# Recognition of a Streptomyces secreted protein by a nanobody

The target was a secreted protein/lipoprotein from Streptomyces: MTRTPTKNRWRKLAFACAVSALAVGCTTNEPTSQKPPTTPPTSTPTTAPPKTEAPADPVETAKKEAIATYLSHWKEAEKRYADKAGKAGDLKKYAAAAALAQVETDSANLRKKNAVILGTVTVDNPAATSADINRKIPNVIILSCLDVSRWTVTDTDTQKPAALPKNRLLRYAIKATVEKWPEGWRVIRDEPQGKKC

The starting binder was a 122-residue nanobody: QVQLQESGGGLVQAGGSLRLSCAAAGRTSSIYGMGWFRQAPGKEREFVGTMILRSGNTYYADSVKGRFIISRDNAKNTVYLQMNSLKPEDTAVYYCAASKFHNLPDGLYDYWGQGTQVTVSS

A model of the two together, with the target as the first chain:
Amino acid sequence: MTRTPTKNRWRKLAFACAVSALAVGCTTNEPTSQKPPTTPPTSTPTTAPPKTEAPADPVETAKKEAIATYLSHWKEAEKRYADKAGKAGDLKKYAAAAALAQVETDSANLRKKNAVILGTVTVDNPAATSADINRKIPNVIILSCLDVSRWTVTDTDTQKPAALPKNRLLRYAIKATVEKWPEGWRVIRDEPQGKKC
Amino acid sequence: QVQLQESGGGLVQAGGSLRLSCAAAGRTSSIYGMGWFRQAPGKEREFVGTMILRSGNTYYADSVKGRFIISRDNAKNTVYLQMNSLKPEDTAVYYCAASKFHNLPDGLYDYWGQGTQVTVSS
């Protein structure tokens, strides 16, 4: 008779985090009166002080916001590519112009083939290689390594993966242009470079 | 609808060179990438190389890198595969293919040619 494994939620036997406790720790002195119940010693110092709430450098703020927009754009694109109806994902929140059209066109082509893409994209090492915030429409250029190796192209009728060519390029350089529009930052162009990274 | 036509296949001695052409006709404005595949008898079709048409950037399978060169004539909607230093293991039917996908330019292909035979004799 096979047993079901126990549920994970209860598995915190580990303890003990009554960490508030004290200092007893572990060291004892032998005679025992008391000792201080101490809070455990401060763990290794936290070396990450909180960031300032508002960065002083507007160029660095723009770079961070543009990169965050680009990451969010890919989260919405993943939703759209995984949706057989081609409706999921709030693409217009983070994309416009050529970048929006690119995702919408690829989604429409997937539907024509009765396919979806399942899995996640990893945007590795996004680097803002330029930022020009003194223009009427500020922009940031981001170079990233896009990893689509976890994507599976799936036939929606059979729910089986498509046979794809061996040795295809799954991890490649991509250059994005992000602009600050009145409603927020928008990826306006996203250009695969056709180069390994 | 896009039609692809390969040409330039034939028999060549090991160490020789051959240039394949792939002409695209029809509604070619929707094509984002064009590439080359090959299939030897009894084997699966394998990727050879691709070009993203807007940038001209190319990517090759490791087995042909440095020996094969993809180029394009934009005015003629034609992509070429220059094959140098040919080996007997390059013997295969070579196919041209075209993709409409921006982020899978060498993964999903919508249009295929009929193939052209390349035979490399020892």

The site combined a helical face, including target Asp106, Asn109 and Lys113, a patch around Trp151 and Tyr172, and loops bearing Leu169 and Gln193. The binder's CDR3 loop reached across the helix and patch, while CDR2 lay by target Pro192 and Gln193. Numbering is sequential along each chain, not by antibody convention.

All structures and outcomes were computed, with a prediction rather than an experiment deciding each comparison. Each trial modified the baseline, the best design so far, and only improvements were carried forward.

## CDR2 and CDR3 along the target loops and helix

Trial 1 combined Asn57Gly and Asp106Tyr. Binder Asn57 had hydrogen-bonded to the target's Gln193 backbone, and binder Asp106 had touched target Arg168 and bonded to the Leu169 backbone. Incorporating both was predicted to boost affinity, and the pair entered the baseline. Gly57 made little contact, but Tyr106 lay against target Leu169 and Tyr172 and bonded to the Gly194 backbone. The ring may have buried more surface, although neither substitution was tested alone.

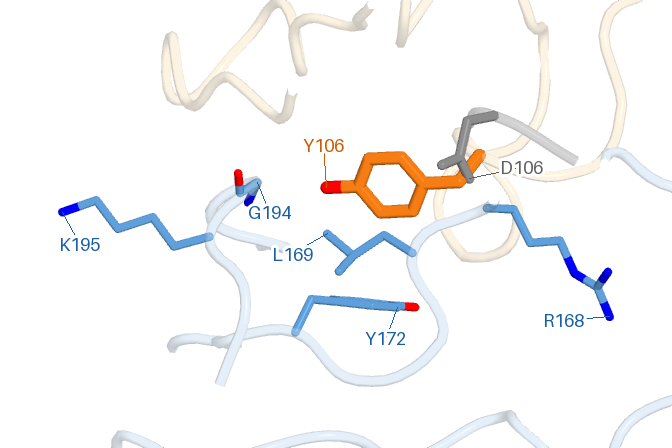
Asp106Tyr, with the old side chain gray, the new one orange, and target residues including Leu169, Tyr172 and Gly194 blue. Throughout, dashed lines are the polar contacts of just the one model drawn; the text goes by what most predictions agree on, which may be fewer bonds.

Trial 2 introduced Ser55Phe, Gly57Ser and Phe101Pro. Binder Ser55 had bonded to target Gln193, Gly57 had grazed it, and Phe101 had covered target Asp106, Asn109, Leu110 and Lys113. The set was predicted to be highly detrimental to binding. No reliable pose emerged to explain this, though proline might have distorted CDR3.

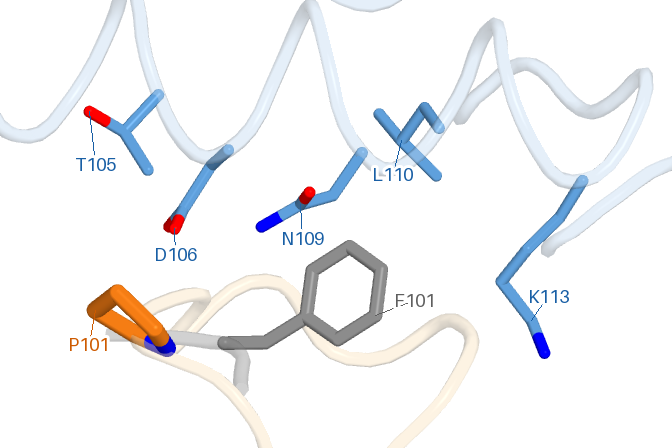
Phe101Pro laid onto the earlier pose, beside target Asp106, Asn109, Leu110 and Lys113.

Trial 3 replaced the same helix-covering ring through Phe101Asp. Judged against the baseline, it conferred no appreciable change in predicted binding. The carboxylate formed a salt bridge with target Lys113 but approached the like-charged target Asp106, so gains and losses may have cancelled.

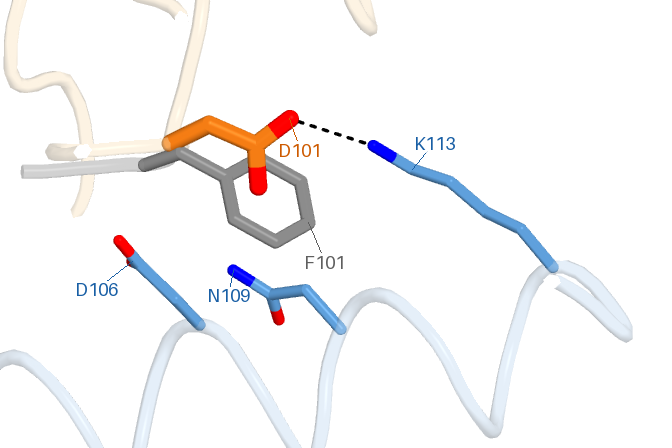
Phe101Asp near target Asp106, Asn109 and Lys113, with the old binder laid onto the new pose.

Trial 4 made Lys100Pro, where the lysine had rested on target Asn109. The modelled interaction kept about the baseline's strength. The binder shifted and Pro100 bonded to Asn109 through its backbone, suggesting that the lysine side chain was dispensable.

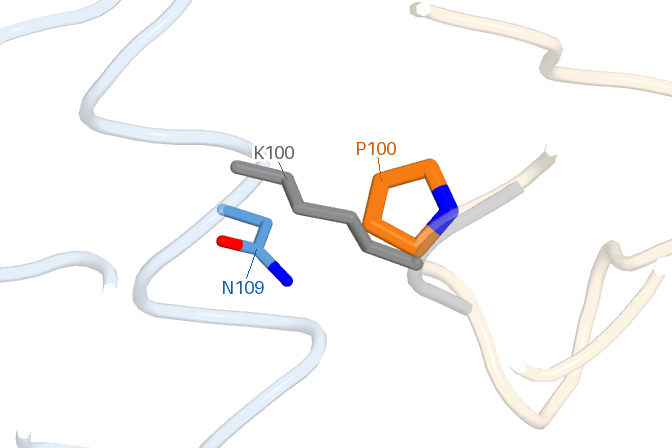
Lys100Pro near target Asn109, with the old binder laid onto the new pose.

Trial 5 joined Tyr59Trp, Lys100Arg and Tyr106Asn. On the target, the old residues had touched Leu169 and Lys196, Asn109, and the Leu169–Tyr172 surface, respectively. Incorporating them was not expected to alter affinity. Trp59 and Asn106 both retained target Leu169, and new hydrogen bonds from Arg100 to target Asn109 perhaps offset the lost bond to Gly194.

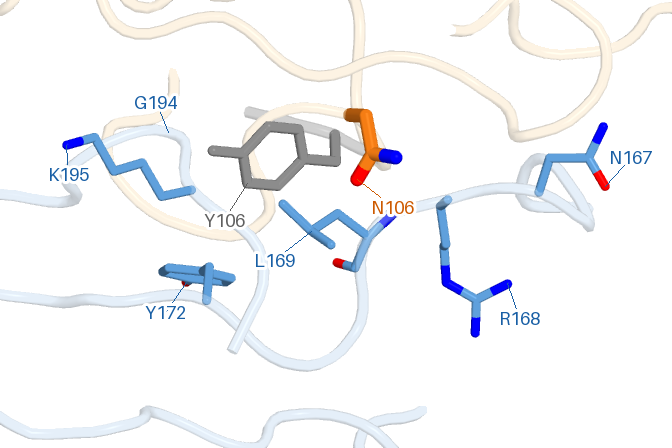
Tyr106Asn beside target Arg168, Leu169, Tyr172 and Gly194.

Trial 6 paired Phe101His, on the target helix, with Leu104Phe, where leucine had contacted target Ile117 and Trp151. The pair was predicted to be detrimental to binding. Phe104 additionally reached target Tyr81 and Asp106, but the pose moved and His101 held only target Asn109 and Leu110. The added bulk may have displaced the loop.

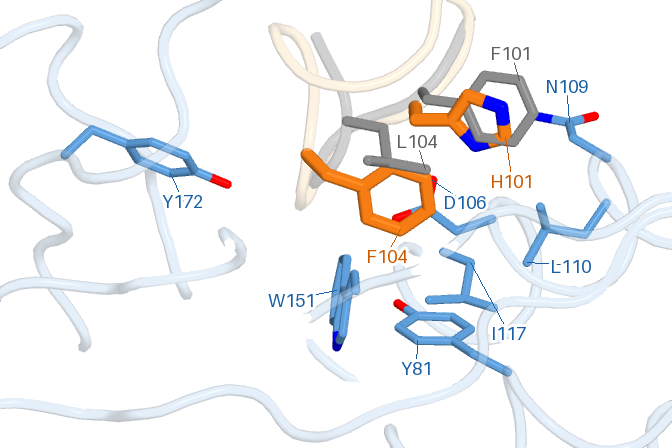
Phe101His and Leu104Phe among target Tyr81, Asn109, Leu110, Ile117 and Trp151.

Trial 7 combined His102Ser and Tyr106Ser. The histidine had engaged target Gln102, Thr105 and Asp106, and the tyrosine target Leu169, Tyr172 and Gly194. Against the baseline, the pair conferred diminished predicted binding. Ser102 preserved the hydrogen bonds to target Asp106 with less packing, Ser106 scarcely reached the target, and binder Asn103 lost its backbone bonds. The serines probably filled too little space.

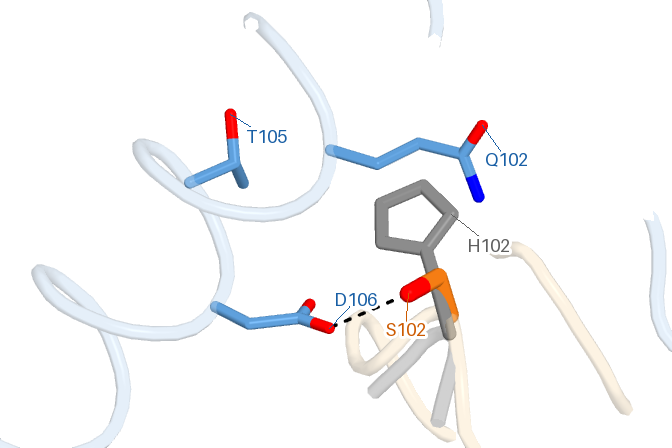
His102Ser beside target Gln102, Thr105 and Asp106.

## CDR2 beside target Pro192 and Gln193

Trial 8 made Gly57Ile, where glycine had only brushed target Gln193 and Gly194. The modelled interaction gained strength, and Ile57 joined the baseline. It packed against Gln193 in a shifted pose, with binder Ile52 meeting target Pro192 and binder Asp62 forming a salt bridge to target Lys196. Better seating on this flank apparently outweighed binder Phe101 leaving much of the helix.

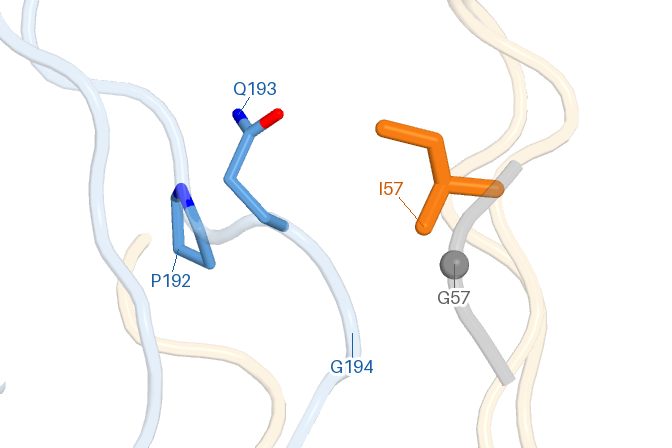
Gly57Ile beside target Pro192, Gln193 and Gly194.

Trial 9 paired Ile52Tyr with Phe101Val. The isoleucine had touched target Pro192, and the phenylalanine now lay on target Asp106, Ile117 and Trp151. Incorporating both was predicted to reduce affinity sharply. Tyr52 retained Pro192, but the binder moved and Val101 reached only target Asp106. A short, branched side chain may have suited this position poorly, though the two effects were not separated.

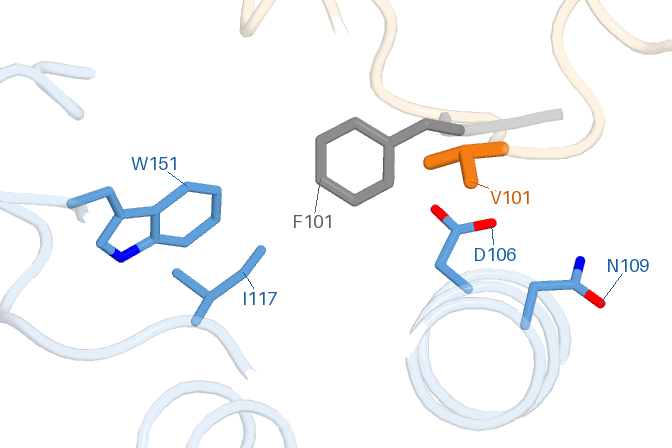
Phe101Val near target Asp106, Asn109, Ile117 and Trp151.

Trial 10 tested Ser55Gly at a position without persistent target contact. The substitution was computed to be detrimental to binding. Glycine made no steady contact either, while distant hydrogen bonds to target Asn109 and Arg168 disappeared. Local contacts did not explain the result; greater loop flexibility was one possibility.

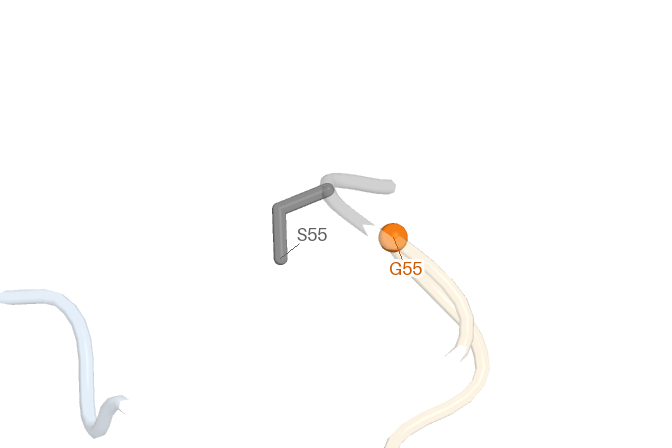
Ser55Gly, with no target residue close enough to be drawn.

## The surface from target Trp151 to Pro192

Trial 11 combined Ile57Asn, Tyr106Phe and Gly107Ile. Binder Ile57 had touched target Gln193, and Gly107 had skimmed target Leu164 and Pro165. Tyr106 now sat among target Val148, Trp151, Leu164 and Leu170, bonded to the Trp151 backbone. The set conferred diminished predicted binding. Asn57 bonded to target Gln193, Ile107 took over target Val148 and Trp151, and Phe106 moved to target Leu169, Tyr172 and Gly194. Either the missing hydroxyl or competition for that patch could have contributed.

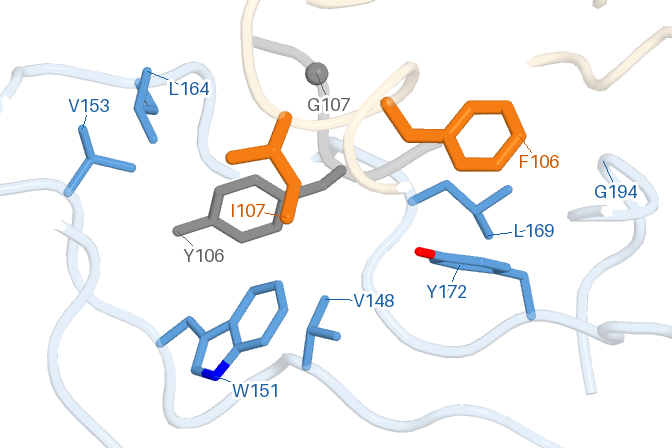
Tyr106Phe and Gly107Ile among target Val148, Trp151, Leu169 and Tyr172.

Trial 12 made Tyr106Arg alone, removing the ring from the same hydrophobic patch. The modelled interaction lost much of its strength. In an altered pose, arginine touched target Trp151 and formed a salt bridge with target Asp106, apparently poor compensation for the tyrosine's packing and hydrogen bonds.

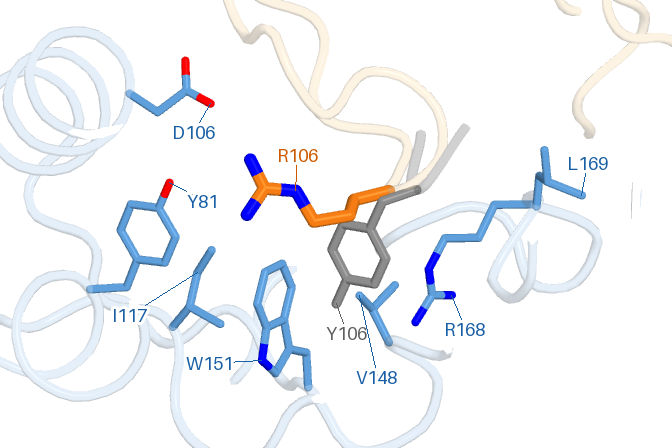
Binder Tyr106Arg near target Asp106, Val148 and Trp151.

Trial 13 introduced Pro105Glu. The proline had nestled against target Leu169, Tyr172 and Pro192, sharing a backbone hydrogen bond with Leu169. Incorporating glutamate was expected to reduce affinity greatly. The binder shifted, and Glu105 kept the other two partners but lost Leu169. A flexible, charged residue probably fitted this largely nonpolar surface poorly.

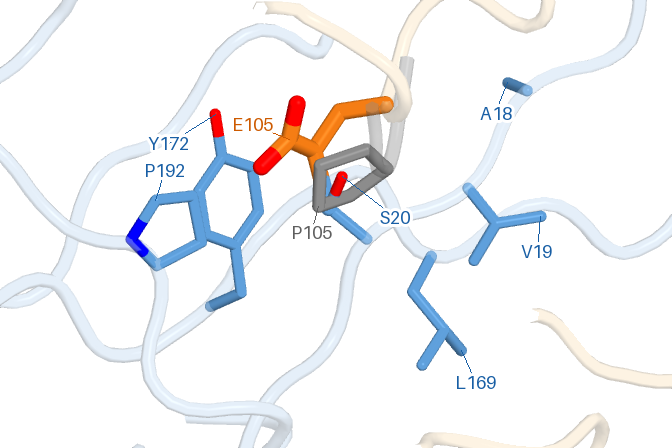
Pro105Glu near target Leu169, Tyr172 and Pro192, with the old binder laid onto the new pose.

Trial 14 joined Ile52Tyr, Lys100His and Phe101His. On the target, the old residues had contacted Pro192, Asn109, and the group of Asp106, Ile117 and Trp151, respectively. The set was predicted to be neutral for binding. Tyr52 kept Pro192, His100 made only glancing contact, and His101 settled on target Asn109 and Leu110. Tolerance of Tyr52 here pointed toward Val101 as the liability in trial 9.

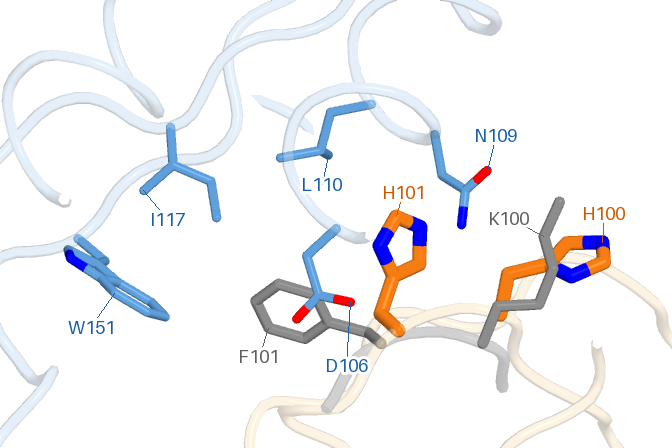
Phe101His and Lys100His near target Asp106, Asn109 and Leu110.

Trial 15 paired Tyr59Phe with Pro105Asp. The tyrosine had touched target Leu169 and Gly194, and the proline target Leu169, Tyr172 and Pro192. Judged against the baseline, the pair conferred weaker computed binding. Phe59 added target Tyr172 and Pro192, whereas Asp105 hardly engaged and lost the backbone bond. As in trial 13, replacing proline with an acid was the likely cost.

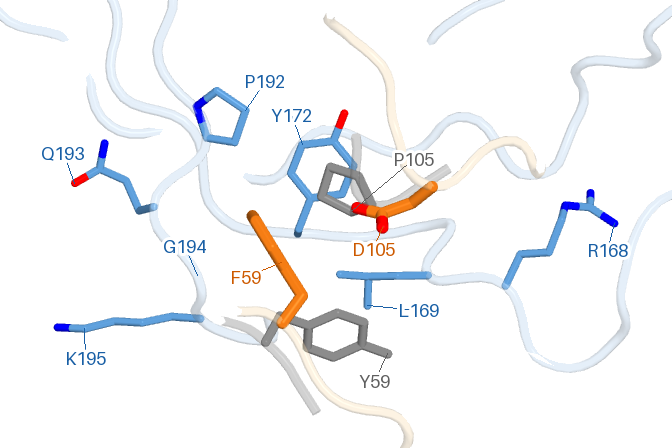
Pro105Asp and Tyr59Phe among target Leu169, Tyr172, Pro192 and Gly194.

Trial 16 made Ile52Ala, shortening the side chain that had touched target Pro192. The modelled interaction roughly kept its strength. Ala52 had no lasting contact, but binder Tyr59 took up Pro192 and bonded to its backbone, plausibly compensating.

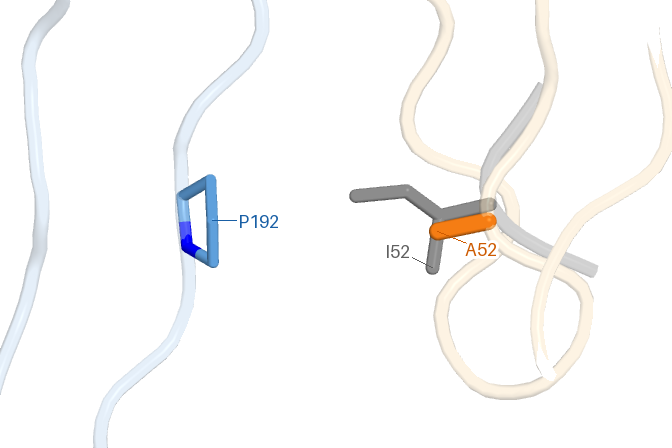
Ile52Ala beside target Pro192.

## CDR3 between target Tyr81 and Leu164

Trial 17 combined Tyr59His, Asn103Leu and Gly107Ala. Binder Tyr59 had lain on target Leu169 and Gly194, Asn103 had touched target Trp74 and Trp151 and bonded to Tyr172, and Gly107 had grazed target Leu164 and Pro165. Incorporating the set was predicted to boost affinity, and all three entered the baseline. His59 bonded to the target's Gly194 backbone, Leu103 met target Tyr81, Asp106 and Ile117, and Ala107 met target Leu164 and Arg168. The shifted pose also returned binder Phe101 to the helix. Added nonpolar packing may have helped, but no substitution could be credited individually.

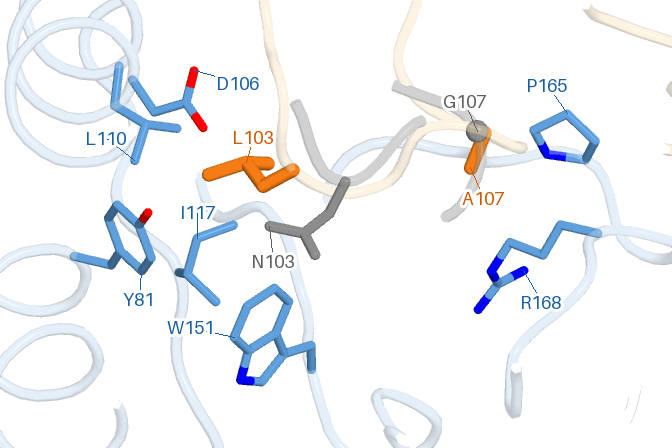
Asn103Leu and Gly107Ala among target Tyr81, Asp106, Ile117 and Arg168.

Trial 18 made Ala107Ile, enlarging the residue against target Leu164 and Arg168. It was predicted to be severely detrimental to binding. Ile107 contacted target Val148 instead, and binder His102 and Leu103 lost their packing against target Asp106. The larger side chain probably pushed CDR3 out of position.

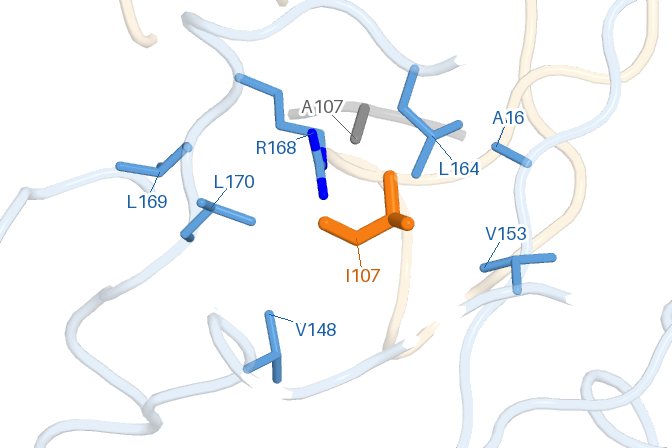
Ala107Ile near target Val148, Leu164 and Arg168, with the old binder laid onto the new pose.

## The interface as a whole

The best design came from trial 17: QVQLQESGGGLVQAGGSLRLSCAAAGRTSSIYGMGWFRQAPGKEREFVGTMILRSGITHYADSVKGRFIISRDNAKNTVYLQMNSLKPEDTAVYYCAASKFHLLPYALYDYWGQGTQVTVSS

It carried Asn57Ile, Tyr59His, Asn103Leu, Asp106Tyr and Gly107Ala, and was predicted to bind far better than the start, through a confidently modelled interface.

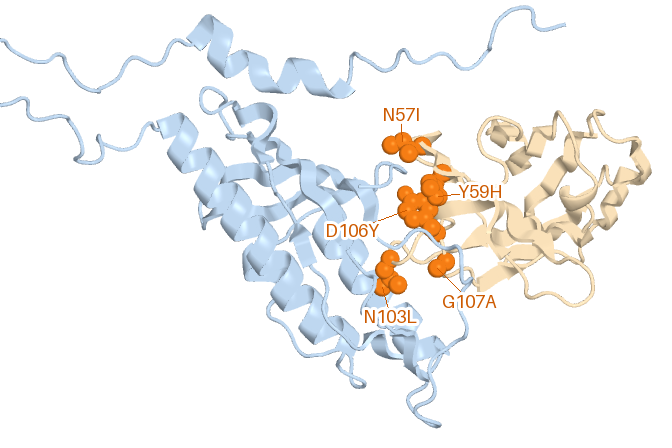
The final complex, with the target pale blue, the binder pale orange and side chains differing from the start as orange spheres.

The predictions favored a largely nonpolar CDR3, with binder His102 hydrogen-bonded to target Asp106. Leucines at 103 and 104 covered target Tyr81, Ile117 and Trp151, Pro105 and Tyr106 shared target Tyr172, and a small alanine suited 107. In CDR2, they favored isoleucine at 57 against target Gln193 and retention of Ser55, with His59 bonded to target Gly194. Framework Glu44 and Asp62 paired with target Lys166 and Lys196.

Binder positions 52 and 100 were permissive, and 101 accepted aspartate or histidine. The predictions disfavored acids at 105, arginine at 106, isoleucine at 107 and glycine at 55. Less certainly, because they appeared only in combinations, they also argued against proline or valine at 101, serine at 102 or 106, and phenylalanine at 104.